User: A tryptophan sits in one loop of the site, with other aromatic residues nearby. The target is a phytocyanin domain-containing protein from Hypocreales, and the binder is a nanobody.

Target: MLFTSLVAATLLSAAQAIDVQVVYVGWNPANNATGSQFWPSSLKAEPGSMVQFQFWTGNHTVTQSSFDKPCTPLEATPGAGNSSAPTPGINSGYQPVDESMPDGELPTYTVWVNDTKPLWFYCAQGTHCQGGMAMVINAE

Starting nanobody: QVQLQESGGGLVQAGGSLRLSCAASGSISNIAAMGWYRQAPGKQREFVAISVRDVIKYAGSVKGRFTISRDNAKNTVYLQMNSLEPEDTAVYYCNVVYDDDQYWGQGTQVTVSA

Modelled complex:
Amino acid sequence: MLFTSLVAATLLSAAQAIDVQVVYVGWNPANNATGSQFWPSSLKAEPGSMVQFQFWTGNHTVTQSSFDKPCTPLEATPGAGNSSAPTPGINSGYQPVDESMPDGELPTYTVWVNDTKPLWFYCAQGTHCQGGMAMVINAE
Amino acid sequence: QVQLQESGGGLVQAGGSLRLSCAASGSISNIAAMGWYRQAPGKQREFVAISVRDVIKYAGSVKGRFTISRDNAKNTVYLQMNSLEPEDTAVYYCNVVYDDDQYWGQGTQVTVSA
């Protein structure tokens, strides 16, 4: 009967970093295109991770919508229980960028991903959404 | 597949300097963006500095103290960190945008003692 006690020393990394993905707002760095867009416009993110939106040009928002009502802000979700306040949809508000200061600060907005359900976002500025400025996390 | 290797982290006294490096390897050319992020324990990962083509941006908390630079021939980005403060203590991560994708390094620890 040969049972050697192998103590498997699993070397765990000292700390596991929270997964973060970056979304460029107003600039596609891969092809150097500016304008009313998110890049990437579709991504997958695990629950417990973060998505950081970076505002590079113009004046944009990260505003949550539903799939069925694009370009319309997501209605507040009623709170759990009879005394809870409604939970509003995700909304960064307007993030204007002073493009006269090209080496200035970079505004950001971070969204936590809590489950695998799709999250739809659009820019609420003017007609940007109607022109296609939208993106999705965890599309079906 | 792009592989990123950060180096240059360590322990330094407040007021000191460190230079971080991040080398990208693989069959790559014309990297669009290279940047630095940091994460302190219990905090969100925050932007530090980024070079996207000819555009350089800094977080307000590091502007004037940190300098980002690139060596495109070596596919390497640097972060010169001067006048370090204890609040700069974090794991520093490299991020690269290449070929319509993003890549992260494993991080390098920077610790600034009072």

How does the nanobody meet that tryptophan?

Expert: Its CDR2 lies against it, target Trp56, and against target Trp27. CDR3 covers target Tyr24 and Trp39, while the framework rests on the target's strands. All structures and binding outcomes here are computed predictions, not measurements. Numbering is sequential along each chain, and mutations always refer to the nanobody.

User: What does Val52 to Phe, in CDR2, do?

Expert: The predicted effect is strongly negative. Valine touches target Trp27 and Trp56; phenylalanine trades Trp56 for Asn32, and binder Arg53 loses its hydrogen bonds to the target backbone. The rigid ring probably fits poorly here.

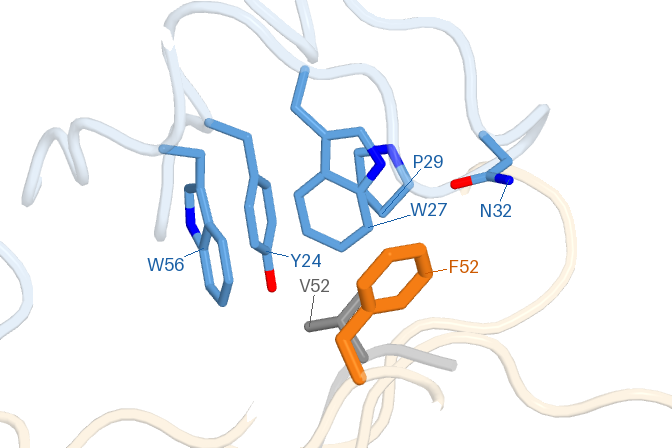
Val52 to Phe near target Trp27, Asn32 and Trp56, with the old side chain gray, the new one orange and the target blue. Here and below, any dashes link polar atoms that lie close in one sampled model; the discussion ignores those that don't recur across predictions.

User: And Val52 to Gly with Lys57 to Ile, also in CDR2?

Expert: This pair greatly underperforms in silico. Glycine makes no lasting contact. Isoleucine still touches target Trp56, but cannot form lysine's hydrogen bonds to the backbone of target Met101 and Pro102. Either loss could matter.

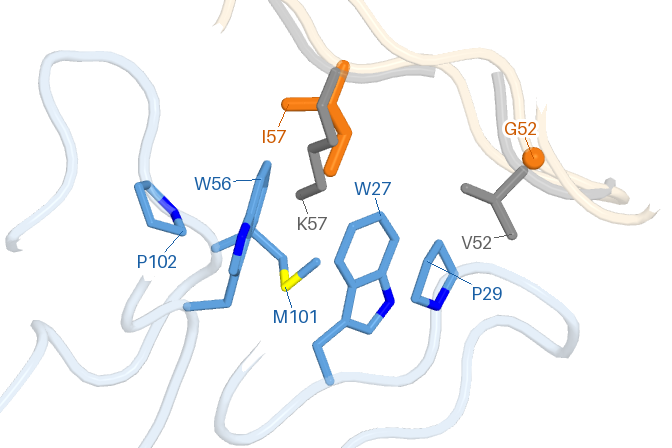
Val52 to Gly and Lys57 to Ile, with target Trp27, Trp56 and Met101.

User: What about Lys57 to Leu with Gln102 to Ile, in CDR3?

Expert: They are expected to reduce affinity sharply. No reliable complex emerges. Both replace side chains that hydrogen-bond to the target backbone, Gln102 at target Val22, with ones that cannot.

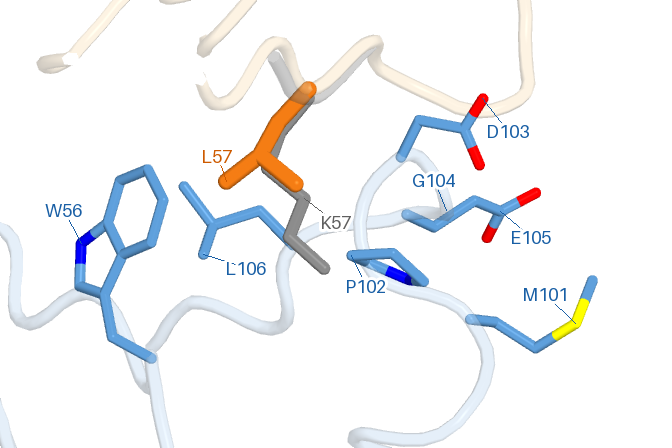
Lys57 to Leu overlaid on the earlier pose, near target Trp56, Met101 and Pro102.

User: Lys57 to Phe alone?

Expert: Its predicted effect is very negative, and the binder's placement is uncertain. This step isolates position 57, suggesting that a ring cannot replace a flexible, positively charged hydrogen-bond donor.

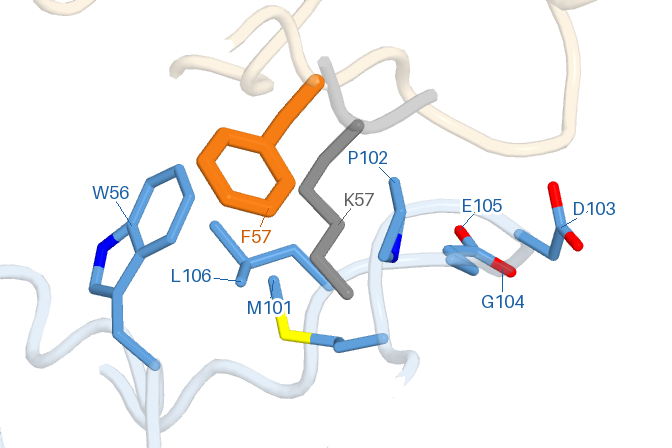
Lys57 to Phe beside target Trp56, Met101 and Pro102.

User: How does Ile50 to Val, in CDR2, fare?

Expert: Predicted affinity is essentially unchanged. Both side chains touch target Trp56, so the extra carbon seems dispensable. The starting design remains the current lead.

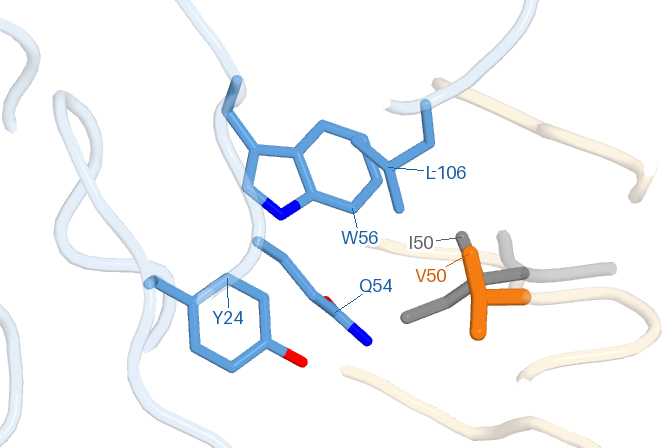
Ile50 to Val near target Tyr24, Gln54 and Trp56.

User: Ala33 to Glu in CDR1, with Ile56 to Thr in CDR2?

Expert: Together they underperform heavily in silico. Before and after, position 33 only grazes target Tyr24, and position 56 target Pro102 and Asp103. Binder Asp100 loses its hydrogen bond to target Trp39, but the contacts do not clearly explain so large a drop.

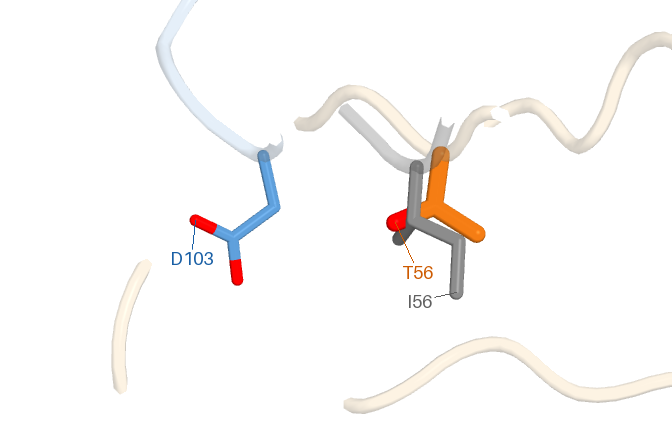
Ile56 to Thr beside target Asp103.

User: What happens with Val97 to Leu, in CDR3?

Expert: It is expected to enhance affinity and becomes the current lead. Leucine keeps target Tyr24 and Trp39 and also reaches Pro29, plausibly filling that hydrophobic patch better. The binder shifts too: its Tyr37 gains a hydrogen bond to target Tyr24, while its Lys57 loses the backbone bonds.

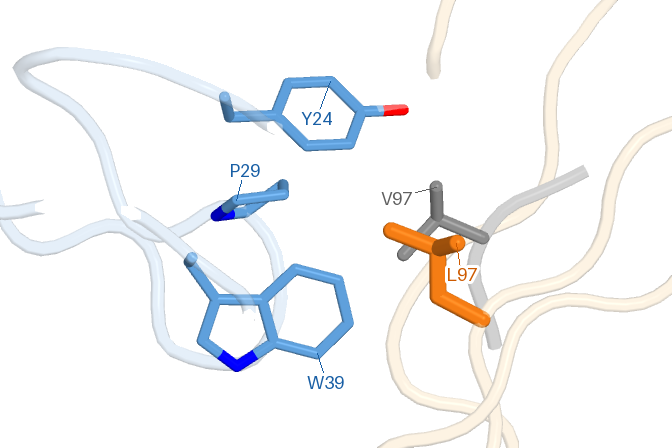
Val97 to Leu among target Tyr24, Pro29 and Trp39.

User: Lys57 to Arg on that design?

Expert: The predicted effect is neutral, so the current lead stays. Lysine here touches target Trp27 and Trp56; arginine lies along Trp56, Gly104 and Leu106 and bonds to the Met101 and Pro102 backbone. The pose moves and binder Tyr37 loses its new bond, perhaps cancelling the gain.

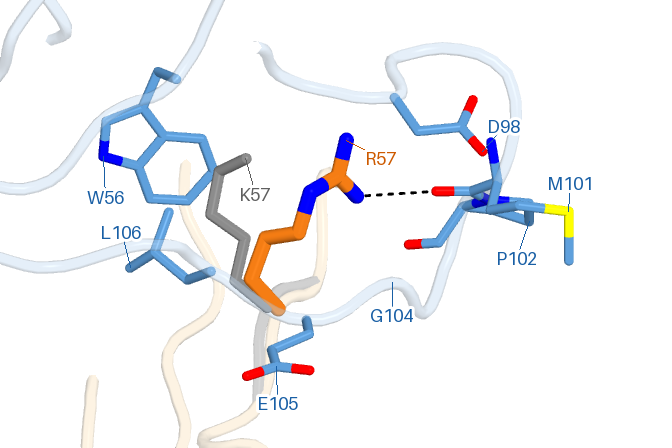
Lys57 to Arg with target Trp56, Met101, Pro102 and Leu106.

User: And Ile50 to Glu?

Expert: Expect a large reduction in affinity. As the pose shifts, position 50 leaves target Trp27 for Trp56 and hydrogen-bonds to Tyr24. Burying a negative charge among aromatic rings may cost more than that bond returns.

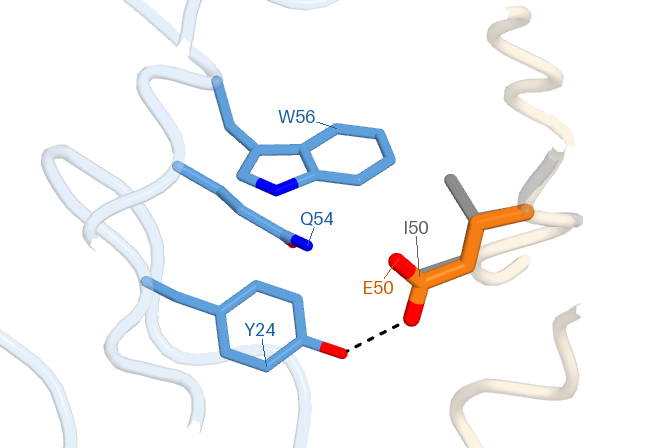
Ile50 to Glu near target Tyr24, Gln54 and Trp56.

User: Ile50 to Asn together with Lys57 to Arg?

Expert: This combination outperforms in silico and is now the current lead. In a shifted pose, asparagine leaves target Trp27, touches Trp56 and hydrogen-bonds to Tyr24 and Gln54 without bringing a charge. Arginine bonds to the target Met101 backbone. Since arginine alone is neutral, the gain likely comes from asparagine or the pairing.

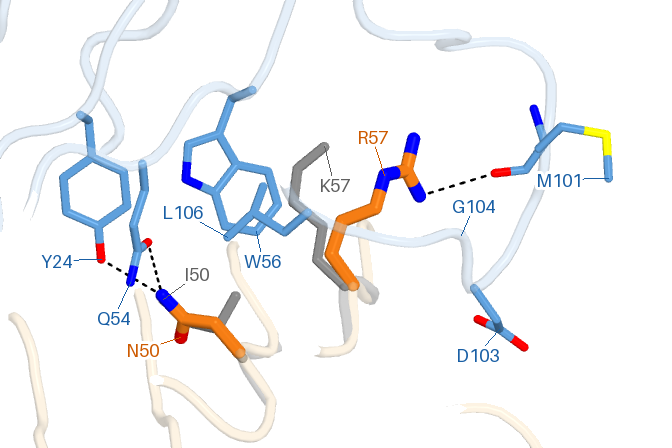
Ile50 to Asn and Lys57 to Arg, with target Tyr24, Gln54, Trp56 and Met101.

User: What does Leu97 to Trp do?

Expert: The predicted effect is steeply negative. Tryptophan keeps target Tyr24 and Trp39 but gives up Pro29 for Val22 and Pro40. Although it reaches more of the target, it may be too bulky to settle where leucine does.

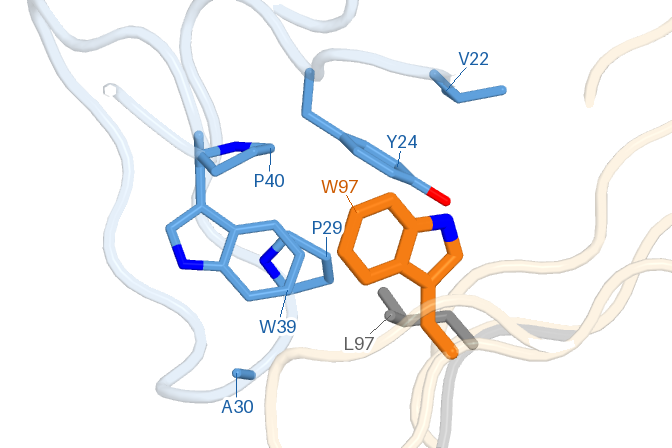
Leu97 to Trp among target Tyr24, Pro29, Trp39 and Pro40.

User: Tyr58 to Ala in CDR2, with Leu97 to Glu?

Expert: In silico, this step underperforms by a wide margin. Position 58 loses target Asp103 and its backbone bond to Gly104, keeping the one to Leu106. Glutamate hydrogen-bonds to target Tyr24 but abandons leucine's hydrophobic contacts. Their shares cannot be separated.

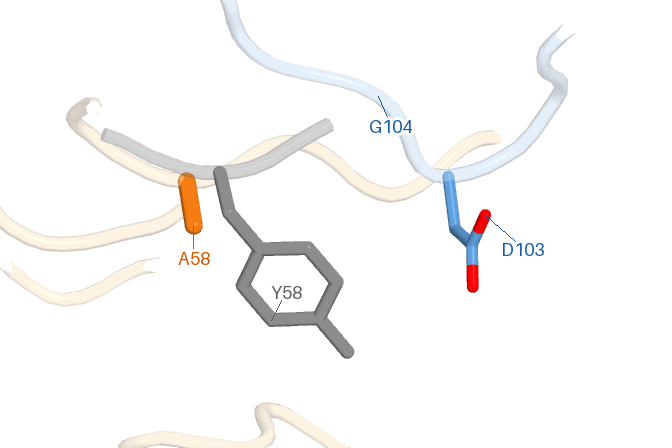
Tyr58 to Ala beside target Asp103 and Gly104.

User: Arg57 to Gln with Gln102 to Tyr?

Expert: A marked reduction in affinity is expected, with no dependable pose. Glutamine lacks arginine's reach and charge near target Met101, and tyrosine may not reproduce the bond to the target Val22 backbone.

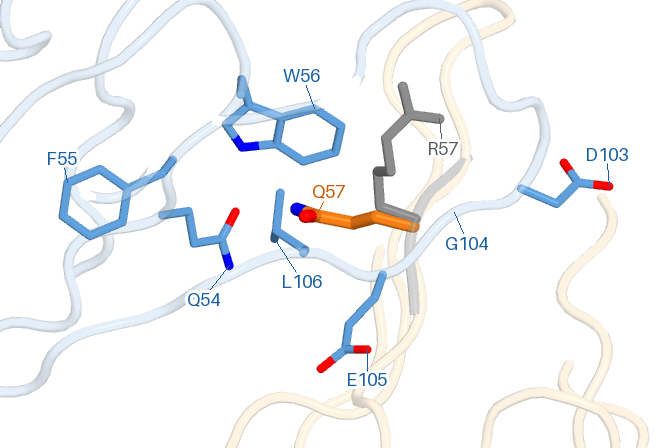
Arg57 to Gln overlaid on the earlier pose, near target Trp56, Gly104 and Leu106.

User: Asn50 to Phe with Val52 to Ile?

Expert: Their predicted effect is severely negative. The model cannot place the binder with confidence. Phenylalanine cannot make asparagine's bonds to target Tyr24 and Gln54, and both mutations add bulk beside Trp56, so crowding is possible.

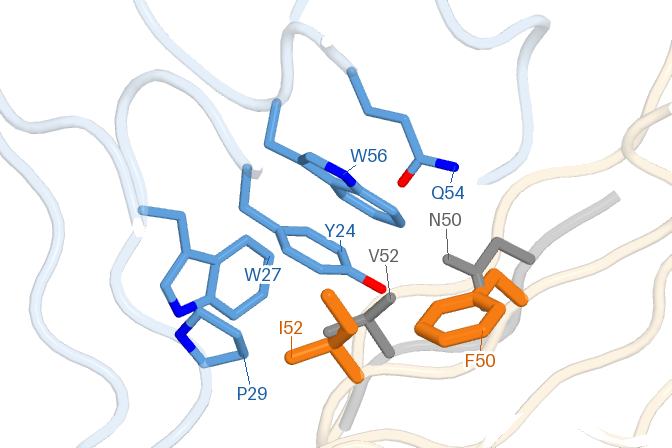
Asn50 to Phe and Val52 to Ile, with target Tyr24, Trp27, Gln54 and Trp56.

User: Val52 to Leu with Leu97 to Val?

Expert: These are expected to enhance affinity, and both enter the current lead. Leu52 keeps target Tyr24, Trp27 and Trp56 and adds Pro29, while Val97 retains Tyr24, Pro29 and Trp39. The two border the same patch, so exchanging their sizes may improve the fit, though neither can be credited alone.

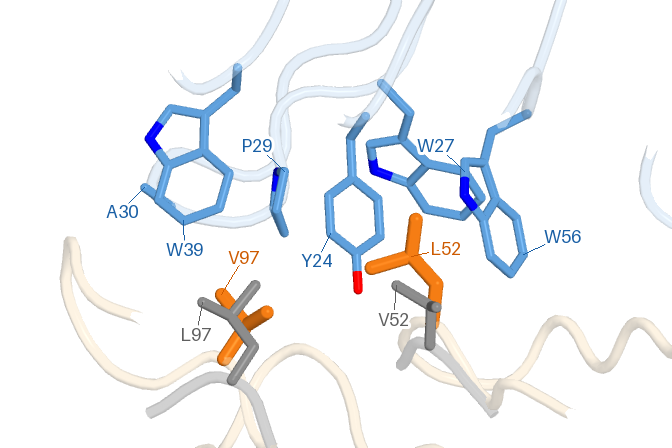
Val52 to Leu and Leu97 to Val around target Tyr24, Trp27, Pro29 and Trp39.

User: Ala33 to Trp with Arg53 to Phe, in CDR2?

Expert: The pair drastically underperforms in silico. No trustworthy pose results. Alanine now sits against target Tyr24, perhaps leaving no room for tryptophan, and arginine's contacts with target Trp27 and Asn32 may not survive a change to phenylalanine.

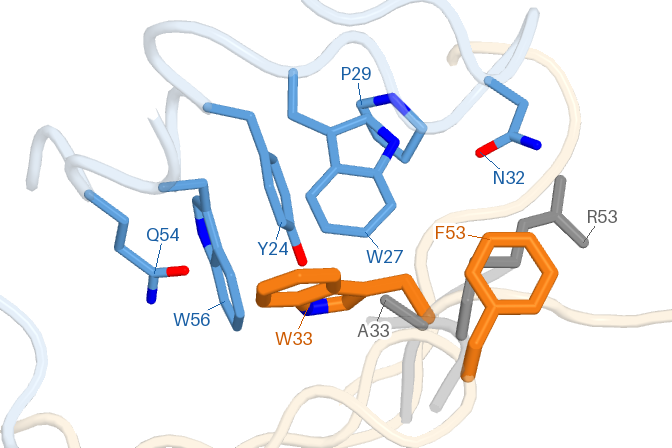
Ala33 to Trp and Arg53 to Phe overlaid on the earlier pose, near target Tyr24, Trp27 and Asn32.

User: Leu52 to Lys with Ile56 to Met?

Expert: Predicted affinity holds about level, and the current lead stands. Lysine keeps target Trp27 and Trp56 and loses Tyr24 and Pro29, possibly compensating through a salt bridge to Glu99. Methionine, like isoleucine, only brushes the loop around target Asp103.

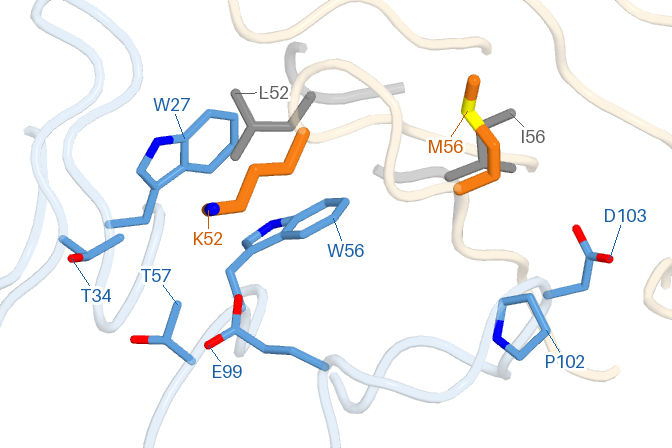
Leu52 to Lys and Ile56 to Met, with target Trp27, Trp56, Glu99 and Asp103.

User: Which design is best overall?

Expert: The one carrying Ile50 to Asn, Val52 to Leu and Lys57 to Arg, with valine back at 97. It far outperforms the start in silico, with a confidently modeled interface.

Final nanobody: QVQLQESGGGLVQAGGSLRLSCAASGSISNIAAMGWYRQAPGKQREFVANSLRDVIRYAGSVKGRFTISRDNAKNTVYLQMNSLEPEDTAVYYCNVVYDDDQYWGQGTQVTVSA

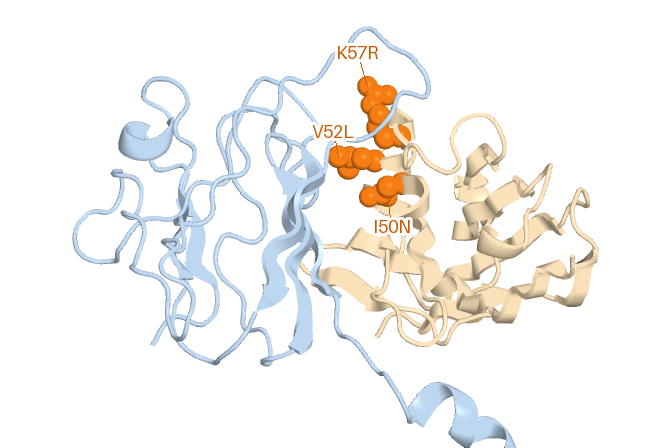
The final complex, target pale blue and binder pale orange, with side chains that differ from the start as orange spheres.

User: What does this target want from a binder?

Expert: The predictions favor medium aliphatic side chains at binder positions 52 and 97, against target Tyr24, Trp27, Pro29, Trp39 and Trp56, although lysine appears tolerated at 52. At 50 they favor neutral asparagine, bonding to target Tyr24 and Gln54. At 57 they favor arginine or lysine, long enough to lie along target Trp56 and reach the Met101 backbone.

They also support keeping binder Ala33, Arg53, Tyr58 and Gln102, though these change only in paired mutations. They disfavor aromatic rings at 52, 57 and 97, and glutamate beside target Tyr24, even when it gains a hydrogen bond.